# Mutations in a minibinder against an Acinetobacter SCP2 domain-containing protein

The target is an SCP2 domain-containing protein from Acinetobacter.

Target sequence: MRKFDVEISLPAQAVESFEAEDIEQIRAKFYAINWRRLFLTQLQAADSDISFAVQDTETELYLHIQLNTQSSKAEPVFQIDSNIQLTVESKEFLGFLTRKKKYDVVYKNLNQTQVSEQLSLFLNGQIDAMTEQYRQLMHKKMLQEHRLA

Starting binder sequence: SEEEEVAAGVAEAVAALRASGAPSVRVRIRRPEKPSIRFQKGVRQRLRDLGLLPSIDLEFEQIA

Modelled complex:
Amino acid sequence: MRKFDVEISLPAQAVESFEAEDIEQIRAKFYAINWRRLFLTQLQAADSDISFAVQDTETELYLHIQLNTQSSKAEPVFQIDSNIQLTVESKEFLGFLTRKKKYDVVYKNLNQTQVSEQLSLFLNGQIDAMTEQYRQLMHKKMLQEHRLA
Amino acid sequence: SEEEEVAAGVAEAVAALRASGAPSVRVRIRRPEKPSIRFQKGVRQRLRDLGLLPSIDLEFEQIA
């Protein structure tokens, strides 16, 4: 049975902290927040910390979801920070040596649907799916960088 | 901030260990209070900005 610590920071409120075993309760808390209203209101009050964070108490993996109050977009933009690590192997010395490199899973420009998907994967313990999605994203960005260079 | 001070202390310790030839570095941050997720994220972000993550192993622990 997984237990999660939840931390919620909203404007002009004390940080809400609680422990939960019911992932549907955690999801309901996320959806109950009117992110669109907060996003539109915060365009006038930069530097607010508006975030929803969860941590698995056993694995100590966390997902920190933060509303980006500096965005000029019309719809809410989020960033995700985590200590979930993707391990990537690389070849050194003409393929004679394999090295492992680790990358924290971090997203900067997600919409609410994308954030909700990441939250659901995390709460269901689907960490391998999260790292695989991140691997595909990194590979795509690397190919795009080569074409533009 | 406390996150900046902790991150700076970690960076100094890592530099000293690497100078002595340690092949890998594990850092455990111990505190009397339960570390909040915001604190963990803040320290971790600052260490990434310094280029120290993900190359070191970082853990947070509440001491009894």

All structures and binding outcomes described here come from computation, and none is an experimental measurement.

1. The first mutant changes Arg38 to Glu in the binder's second helix. In the parent (the best design so far, here the starting binder), Arg38 forms a salt bridge with the target's Asp49 and a backbone hydrogen bond with its Glu7. Predicted binding is essentially unchanged, and the parent is kept. Glu38 puts a like charge near Asp49, but retains the backbone bond and gains a hydrogen bond to the target's His64, which may offset the lost bridge.

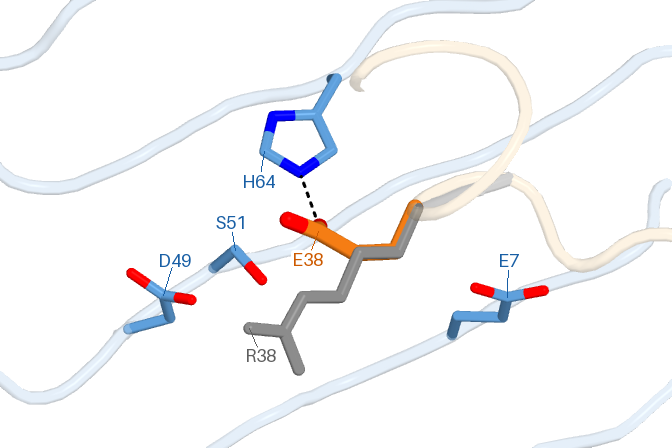
Arg38 to Glu near the target's Glu7, Asp49 and His64, with the old side chain in gray, the new one in orange and target residues in blue. Each close-up shows one of several predicted models, with close polar atoms joined by dashes; the text follows the consensus of the predictions, so the two can differ.

2. Arg44, on the same helix, is mutated to Lys. The arginine rests against the target's Asn83 and pairs with its Asp104. This mutant is expected to be a much weaker binder and is discarded. No reliable binding arrangement emerges for it. Since the charge is conserved, the site probably depends on arginine's reach or its broad, flat guanidinium group.

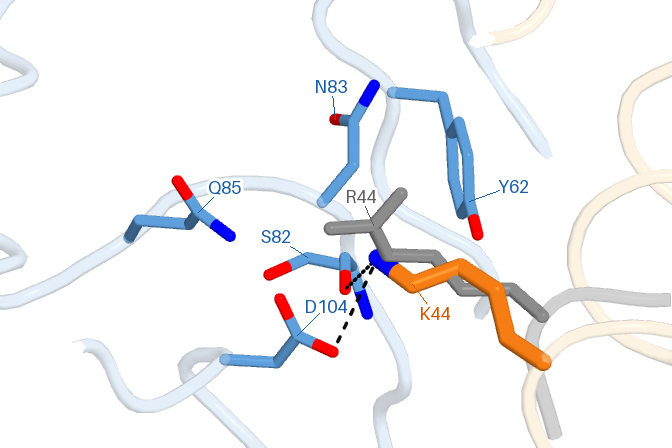
Arg44 to Lys, with the target's Tyr62, Asn83 and Asp104.

3. The next mutation is Ile37 to Lys, also in the second helix. Ile37 packs against the target's strand residues Glu7, Ala53, Val54, Gln55 and Tyr62, and its backbone hydrogen-bonds to Glu7. The modelled interface deteriorates sharply, so Ile37 stays. The mutant cannot be placed on the target with confidence, plausibly because a long, charged side chain fits poorly where a compact hydrophobic one sat.

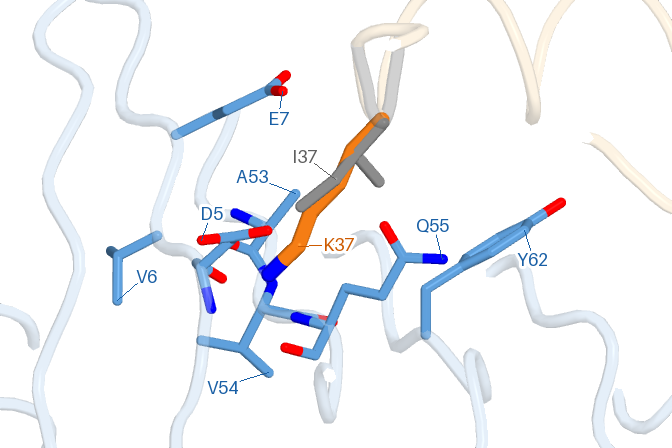
Ile37 to Lys, overlaid on the parent's pose, with the target's Glu7, Ala53, Val54, Gln55 and Tyr62.

4. Further along the helix, Arg48 is changed to Lys. Arg48 forms salt bridges with the target's Asp81 and Asp104 and also packs against the latter. The mutant is predicted to bind about as well as the parent, which is retained. Lys48 bridges only to Asp104, while the binder's Lys41 takes up Asp81. This sharing of the acidic partners may explain why lysine is tolerated here.

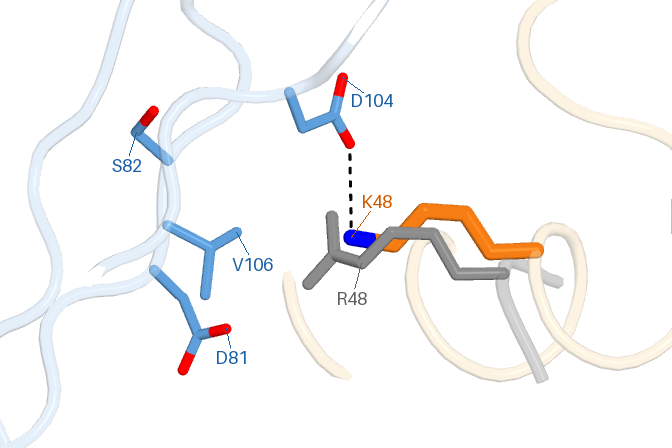
Arg48 to Lys, with the target's Asp81, Ser82 and Asp104.

5. Ser36, in the loop leading into the second helix, is mutated to His. The serine only grazes the target's Glu7. The mutation is expected to leave affinity about the same and is not adopted. His36 makes equally little contact with Glu7, so the larger ring appears to add little. Elsewhere, the binder's Arg48 gains a hydrogen bond to the backbone of the target's Ser82.

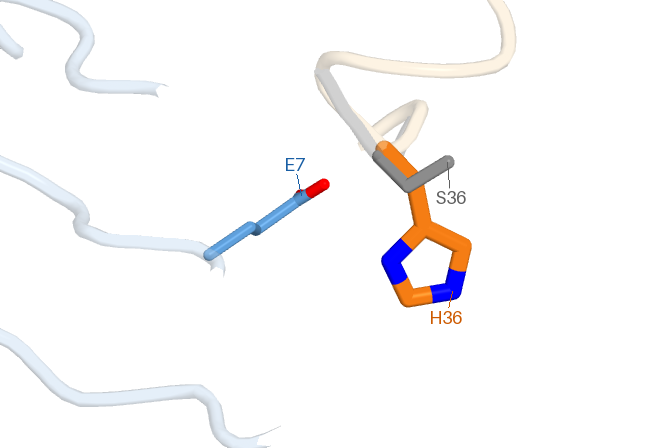
Ser36 to His beside the target's Glu7.

6. This mutant combines Lys34 to Leu, Arg38 to Glu, Gln40 to Asn and Lys41 to Ile. In the parent, the loop residue Lys34 pairs with the target's Asp5, Arg38 engages its Glu7 and Asp49, Gln40 hydrogen-bonds to its Gln55, and Lys41 lies against its Tyr62, His64 and Asp81. Predicted binding is far weaker, and the set is dropped. The model finds no dependable pose. Glu38 was tolerated alone, but the other mutations cannot be separated. The combined loss of positive charge may matter against these acidic residues.

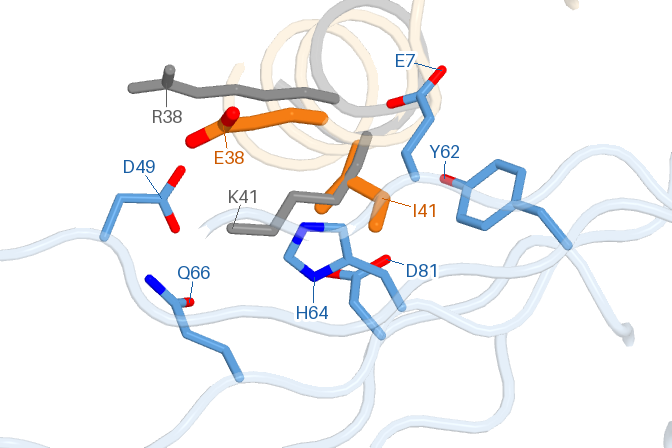
Lys41 to Ile and Arg38 to Glu, overlaid on the parent's pose, with the target's Glu7, Asp49, Tyr62, His64 and Asp81.

7. Ile37 is changed to Leu, an isomer of the residue that sits among the target's Glu7, Ala53, Val54, Gln55 and Tyr62. The mutant is predicted to bind much worse and is set aside. Its position on the target is uncertain. Leucine is similarly hydrophobic but branches one carbon further from the backbone, which suggests that this site selects for shape.

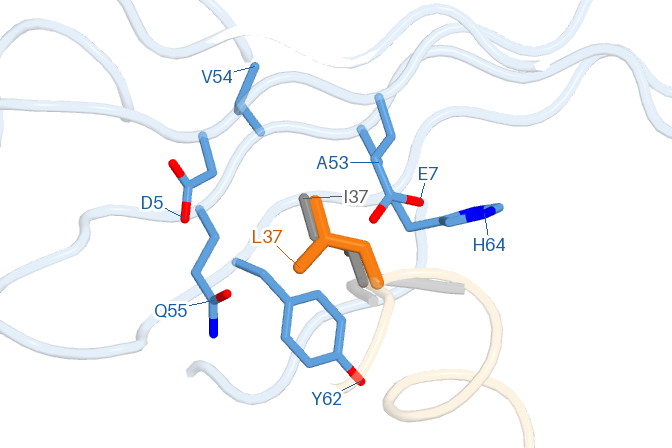
Ile37 to Leu, with the target's Glu7, Ala53, Val54, Gln55 and Tyr62.

8. Ile37 to Asn places a polar amide where isoleucine packs against the same target strands. The mutation is expected to reduce affinity greatly, and the parent stands. No well-defined complex is obtained. Asparagine probably supplies neither the shape nor the nonpolar surface needed beside the target's Ala53, Val54 and Tyr62.

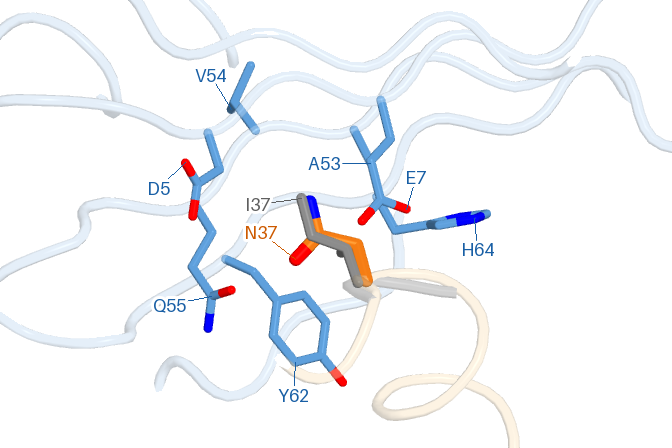
Ile37 to Asn, overlaid on the parent's pose, with the target's Glu7, Ala53, Val54 and Gln55.

9. Here Ile37 to Asn is joined by Arg38 to Gln, Gln40 to Ser and Phe60 to Tyr. The first three positions contact the target around Glu7, Asp49 and Gln55, whereas Phe60, in the binder's second strand, only brushes the target's Glu60. The modelled interface deteriorates severely, and none of the mutations is kept. The pose is again unreliable. Asn37 alone has a similar effect, so little can be learned about its companions.

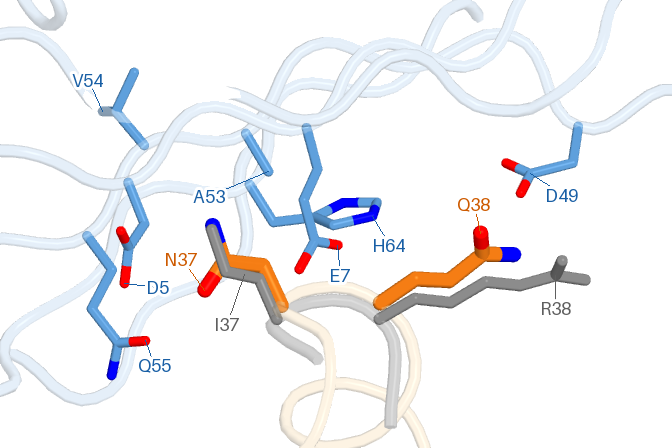
Ile37 to Asn and Arg38 to Gln, overlaid on the parent's pose, with the target's Glu7, Asp49, Ala53 and Gln55.

10. The loop residue Ser36, in marginal contact with the target's Glu7, is mutated to Asn. The mutant is expected to be a weaker binder and is not carried forward. It has no confidently modelled placement. The contacts do not explain why asparagine is unfavorable where histidine is tolerated.

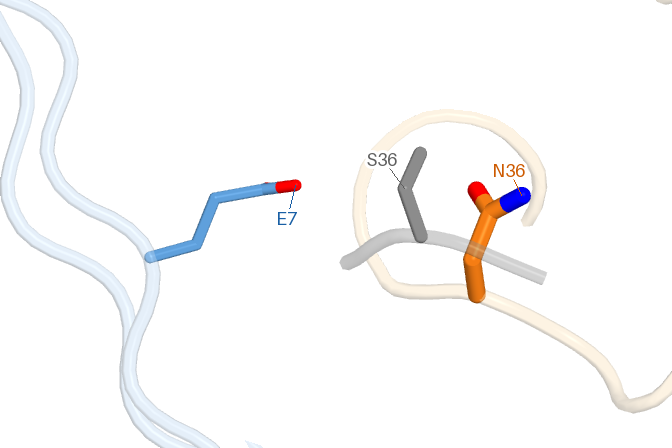
Ser36 to Asn beside the target's Glu7.

11. The mutations in this mutant are Ile37 to Val, Lys41 to Pro, Gln45 to Thr and Pro54 to Tyr. Ile37 and Lys41 flank the target's Tyr62, the helical Gln45 lightly meets its Asp81, and the loop residue Pro54 leans on its Lys102. The mutant is predicted to bind far worse and is rejected. No convincing pose results. Proline could disrupt the helix and valine could underfill the isoleucine site, but neither is tested alone.

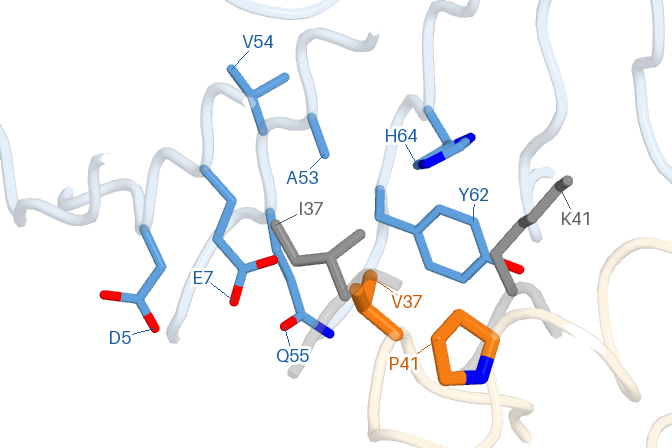
Ile37 to Val and Lys41 to Pro, with the target's Glu7, Gln55, Tyr62 and His64.

12. A related mutant carries Ser36 to Thr, Ile37 to Val, Gln45 to Val and Pro54 to Tyr. Ser36 and Gln45 scarcely reach the target, while Ile37 packs on its strands and Pro54 on its Lys102. Predicted binding is much weaker, leaving the parent in place. The binding arrangement is uncertain even without a proline at position 41. Val37 and Tyr54, shared with the previous mutant, are plausible causes, though neither is isolated.

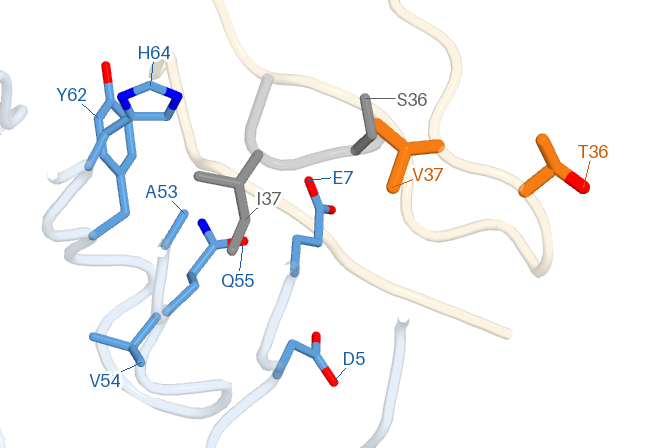
Ile37 to Val and Ser36 to Thr, overlaid on the parent's pose, with the target's Glu7, Ala53, Gln55 and Tyr62.

13. Gln45, which makes only slight contact with the target's Asp81, is changed to Arg. The mutation is expected to enhance affinity, and this mutant becomes the parent. Arg45 still hardly touches Asp81, and the binder's Pro54 loses its packing on the target's Lys102. Direct contacts therefore do not account for the gain, although the added positive charge may attract the target's Asp81 and Asp104 from a distance.

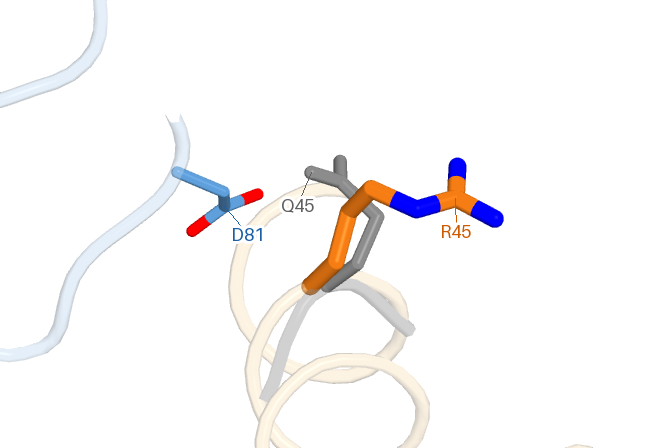
Gln45 to Arg beside the target's Asp81.

14. In the parent now carrying Arg45, Gln40 is mutated to Val. The glutamine hydrogen-bonds to the target's Gln55. A much weaker binder is expected, so Gln40 is retained. Val40 and the binder's Arg44 both pack against the target's Tyr62, and Pro54 returns to the target's Lys102. These contacts apparently cannot replace the hydrogen bond, and valine's modest helix propensity may add to the cost.

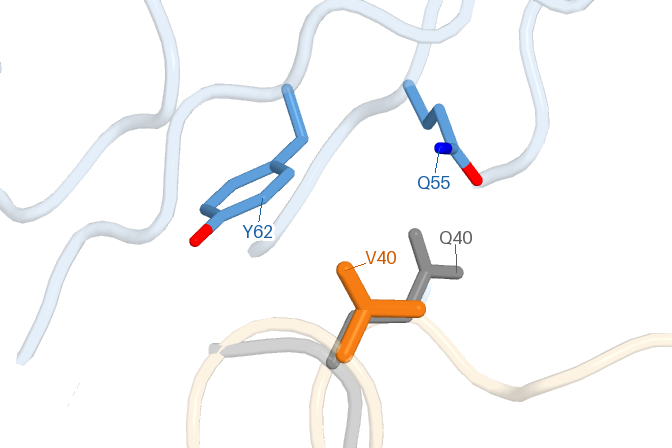
Gln40 to Val, with the target's Gln55 and Tyr62.

15. Leu53, in the loop after the second helix, is changed to Ile. The leucine lies at the edge of the interface, just reaching the target's Asp104. The modelled interface improves, and Ile53 passes into the new parent. It lightly contacts the target's Gln85 and Asp104, while the neighboring Pro54 regains its packing on the target's Lys102. The benefit may be indirect, with the β-branched residue settling the loop against the target.

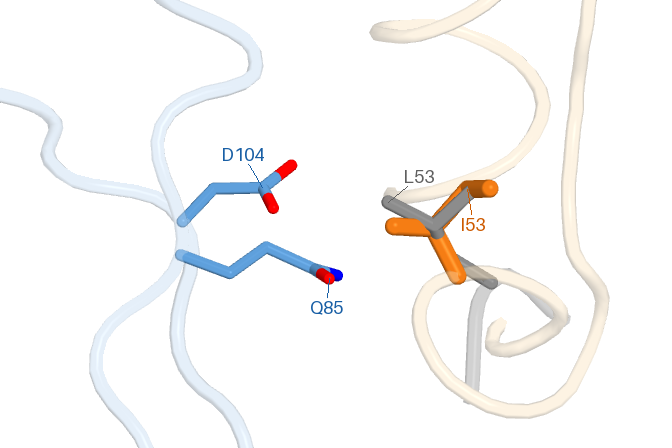
Leu53 to Ile, with the target's Gln85 and Asp104.

16. Lys41, which lies across the target's Tyr62, His64 and Asp81, is mutated to Tyr. Predicted binding is little changed, and the parent keeps its lysine. Tyr41 covers the same residues and adds a hydrogen bond to the target's Gln66, while the binder's Ile37 extends its packing to the target's Asp5. These gains may be balanced by the loss of a positive charge near Asp81.

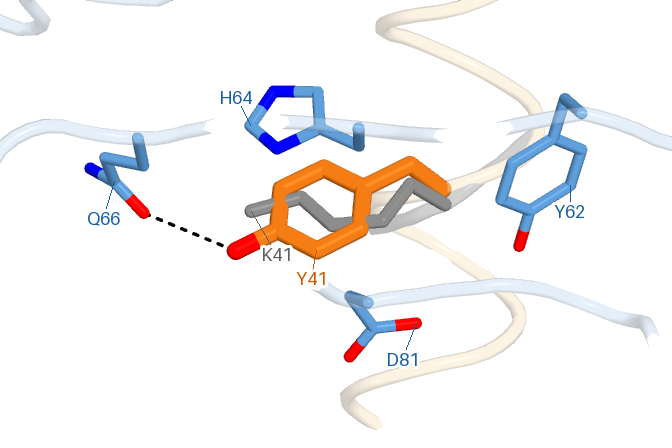
Lys41 to Tyr, with the target's Tyr62, His64, Gln66 and Asp81.

17. Lys41 to Tyr is next combined with Glu12 to Arg in the first helix, Ser24 to His in a loop and Glu59 to Ser in the second strand. Of the original residues, only Lys41 steadily contacts the target, at Tyr62, His64 and Asp81. This mutant is predicted to bind better and becomes the parent, with all four mutations. Tyr41 again hydrogen-bonds to the target's Gln66 and Ile37 reaches its Asp5, while the other new residues form no lasting contact. Because Tyr41 alone was neutral, the gain seems to require at least one of the others. A more positive net charge or an effect on the binder's fold is possible, but the contacts do not settle it.

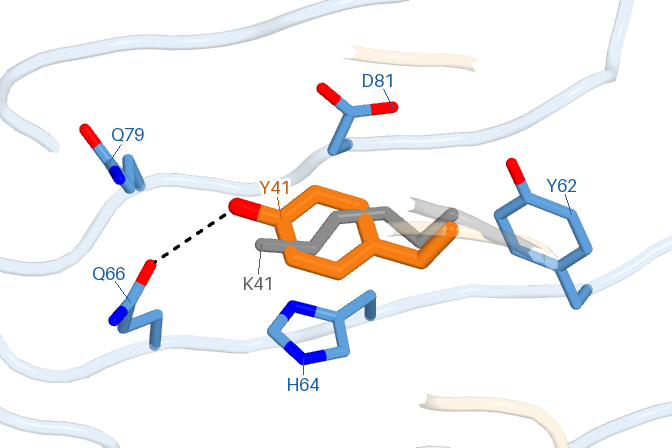
Lys41 to Tyr, with the target's Tyr62, His64, Gln66, Gln79 and Asp81.

18. This mutant introduces Ser36 to Thr, Ile37 to Ala, Arg44 to Lys and Arg45 to His. In the parent, Ile37 packs broadly on the target's strands and Arg44 engages its Asn83 and Asp104, while Ser36 and Arg45 skim its Glu7 and Asp81, respectively. The mutations are expected to reduce affinity substantially and are discarded. Ala37 packs only on the target's Tyr62, Thr36 grazes its Gln55, and His45 has no stable partner. Lys44 bridges to the target's Asp81 and Asp104 and hydrogen-bonds to its Tyr62 and Ser82. However, the binder's Arg38 trades its backbone bond to Glu7 for a salt bridge and packing, Gln40 releases Gln55, and Tyr41 leaves Tyr62. The loss fits the earlier sensitivity of positions 37 and 44, although individual shares are unknown.

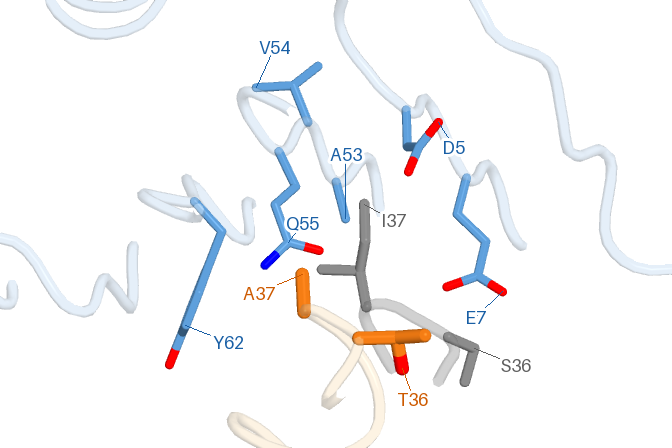
Ile37 to Ala and Ser36 to Thr, with the target's Asp5, Glu7, Gln55 and Tyr62.

19. Tyr41 to Asn, Arg44 to Glu, Arg45 to Asn and Arg48 to Asn together alter one face of the second helix. Tyr41 contacts the target's Tyr62, His64, Gln66 and Asp81, and the arginines face its Asp81 and Asp104, with Arg44 and Arg48 forming salt bridges. Predicted binding is far weaker, and the parent is kept. Asn41 hydrogen-bonds to the target's Tyr62 and Asp81, and Asn45 also to Asp81, but Asn48 scarcely reaches Asp104 and Glu44 brings a like charge close to it. At the target's Lys102, bonds from the binder's Ile56 and Asp57 replace the packing of Pro54. Removing positive charge opposite the aspartates is the likely cause, though no single mutation can be blamed.

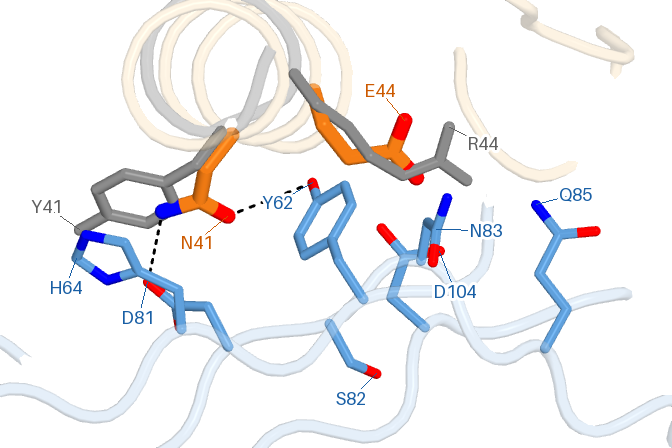
Tyr41 to Asn and Arg44 to Glu, with the target's Tyr62, His64, Asp81, Asn83 and Asp104.

The best design overall is mutant 17, which is predicted to bind far better than the starting binder and has a confidently modelled interface. It carries Glu12 to Arg, Ser24 to His, Lys41 to Tyr, Gln45 to Arg, Leu53 to Ile and Glu59 to Ser.

Final binder sequence: SEEEEVAAGVARAVAALRASGAPHVRVRIRRPEKPSIRFQYGVRRRLRDLGLIPSIDLSFEQIA

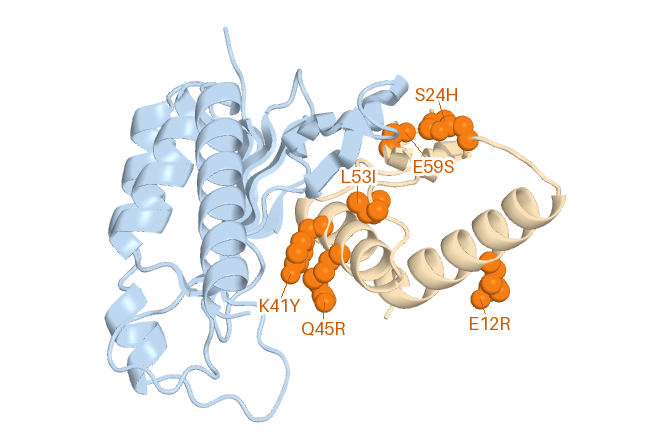
The whole final complex, with the target in pale blue, the binder in pale orange and side chains that differ from the start as orange spheres.

Against this target, the predictions favor a helix laid across the strands, with close packing at one end and positive charge at the other. Binder position 37 calls for isoleucine, fitted among the target's Asp5, Glu7, Ala53, Val54, Gln55 and Tyr62. Position 40 favors glutamine, hydrogen-bonded to the target's Gln55. Position 41 accepts lysine or tyrosine over the target's Tyr62, His64 and Asp81. Opposite the target's Asp81 and Asp104, arginine is preferred at positions 44 and 45, and either arginine or lysine serves at 48.

Around this core, the binder's Lys34 pairs with the target's Asp5 and Pro54 packs on its Lys102, though neither is tested alone, and isoleucine is favored over leucine at 53. Position 38 tolerates charge reversal while keeping its backbone bond to the target's Glu7. The predictions argue against replacing Ile37, even with leucine, and against Asn36, Val40, Lys44 or stripping the helix of the positive charge that faces the target's aspartates.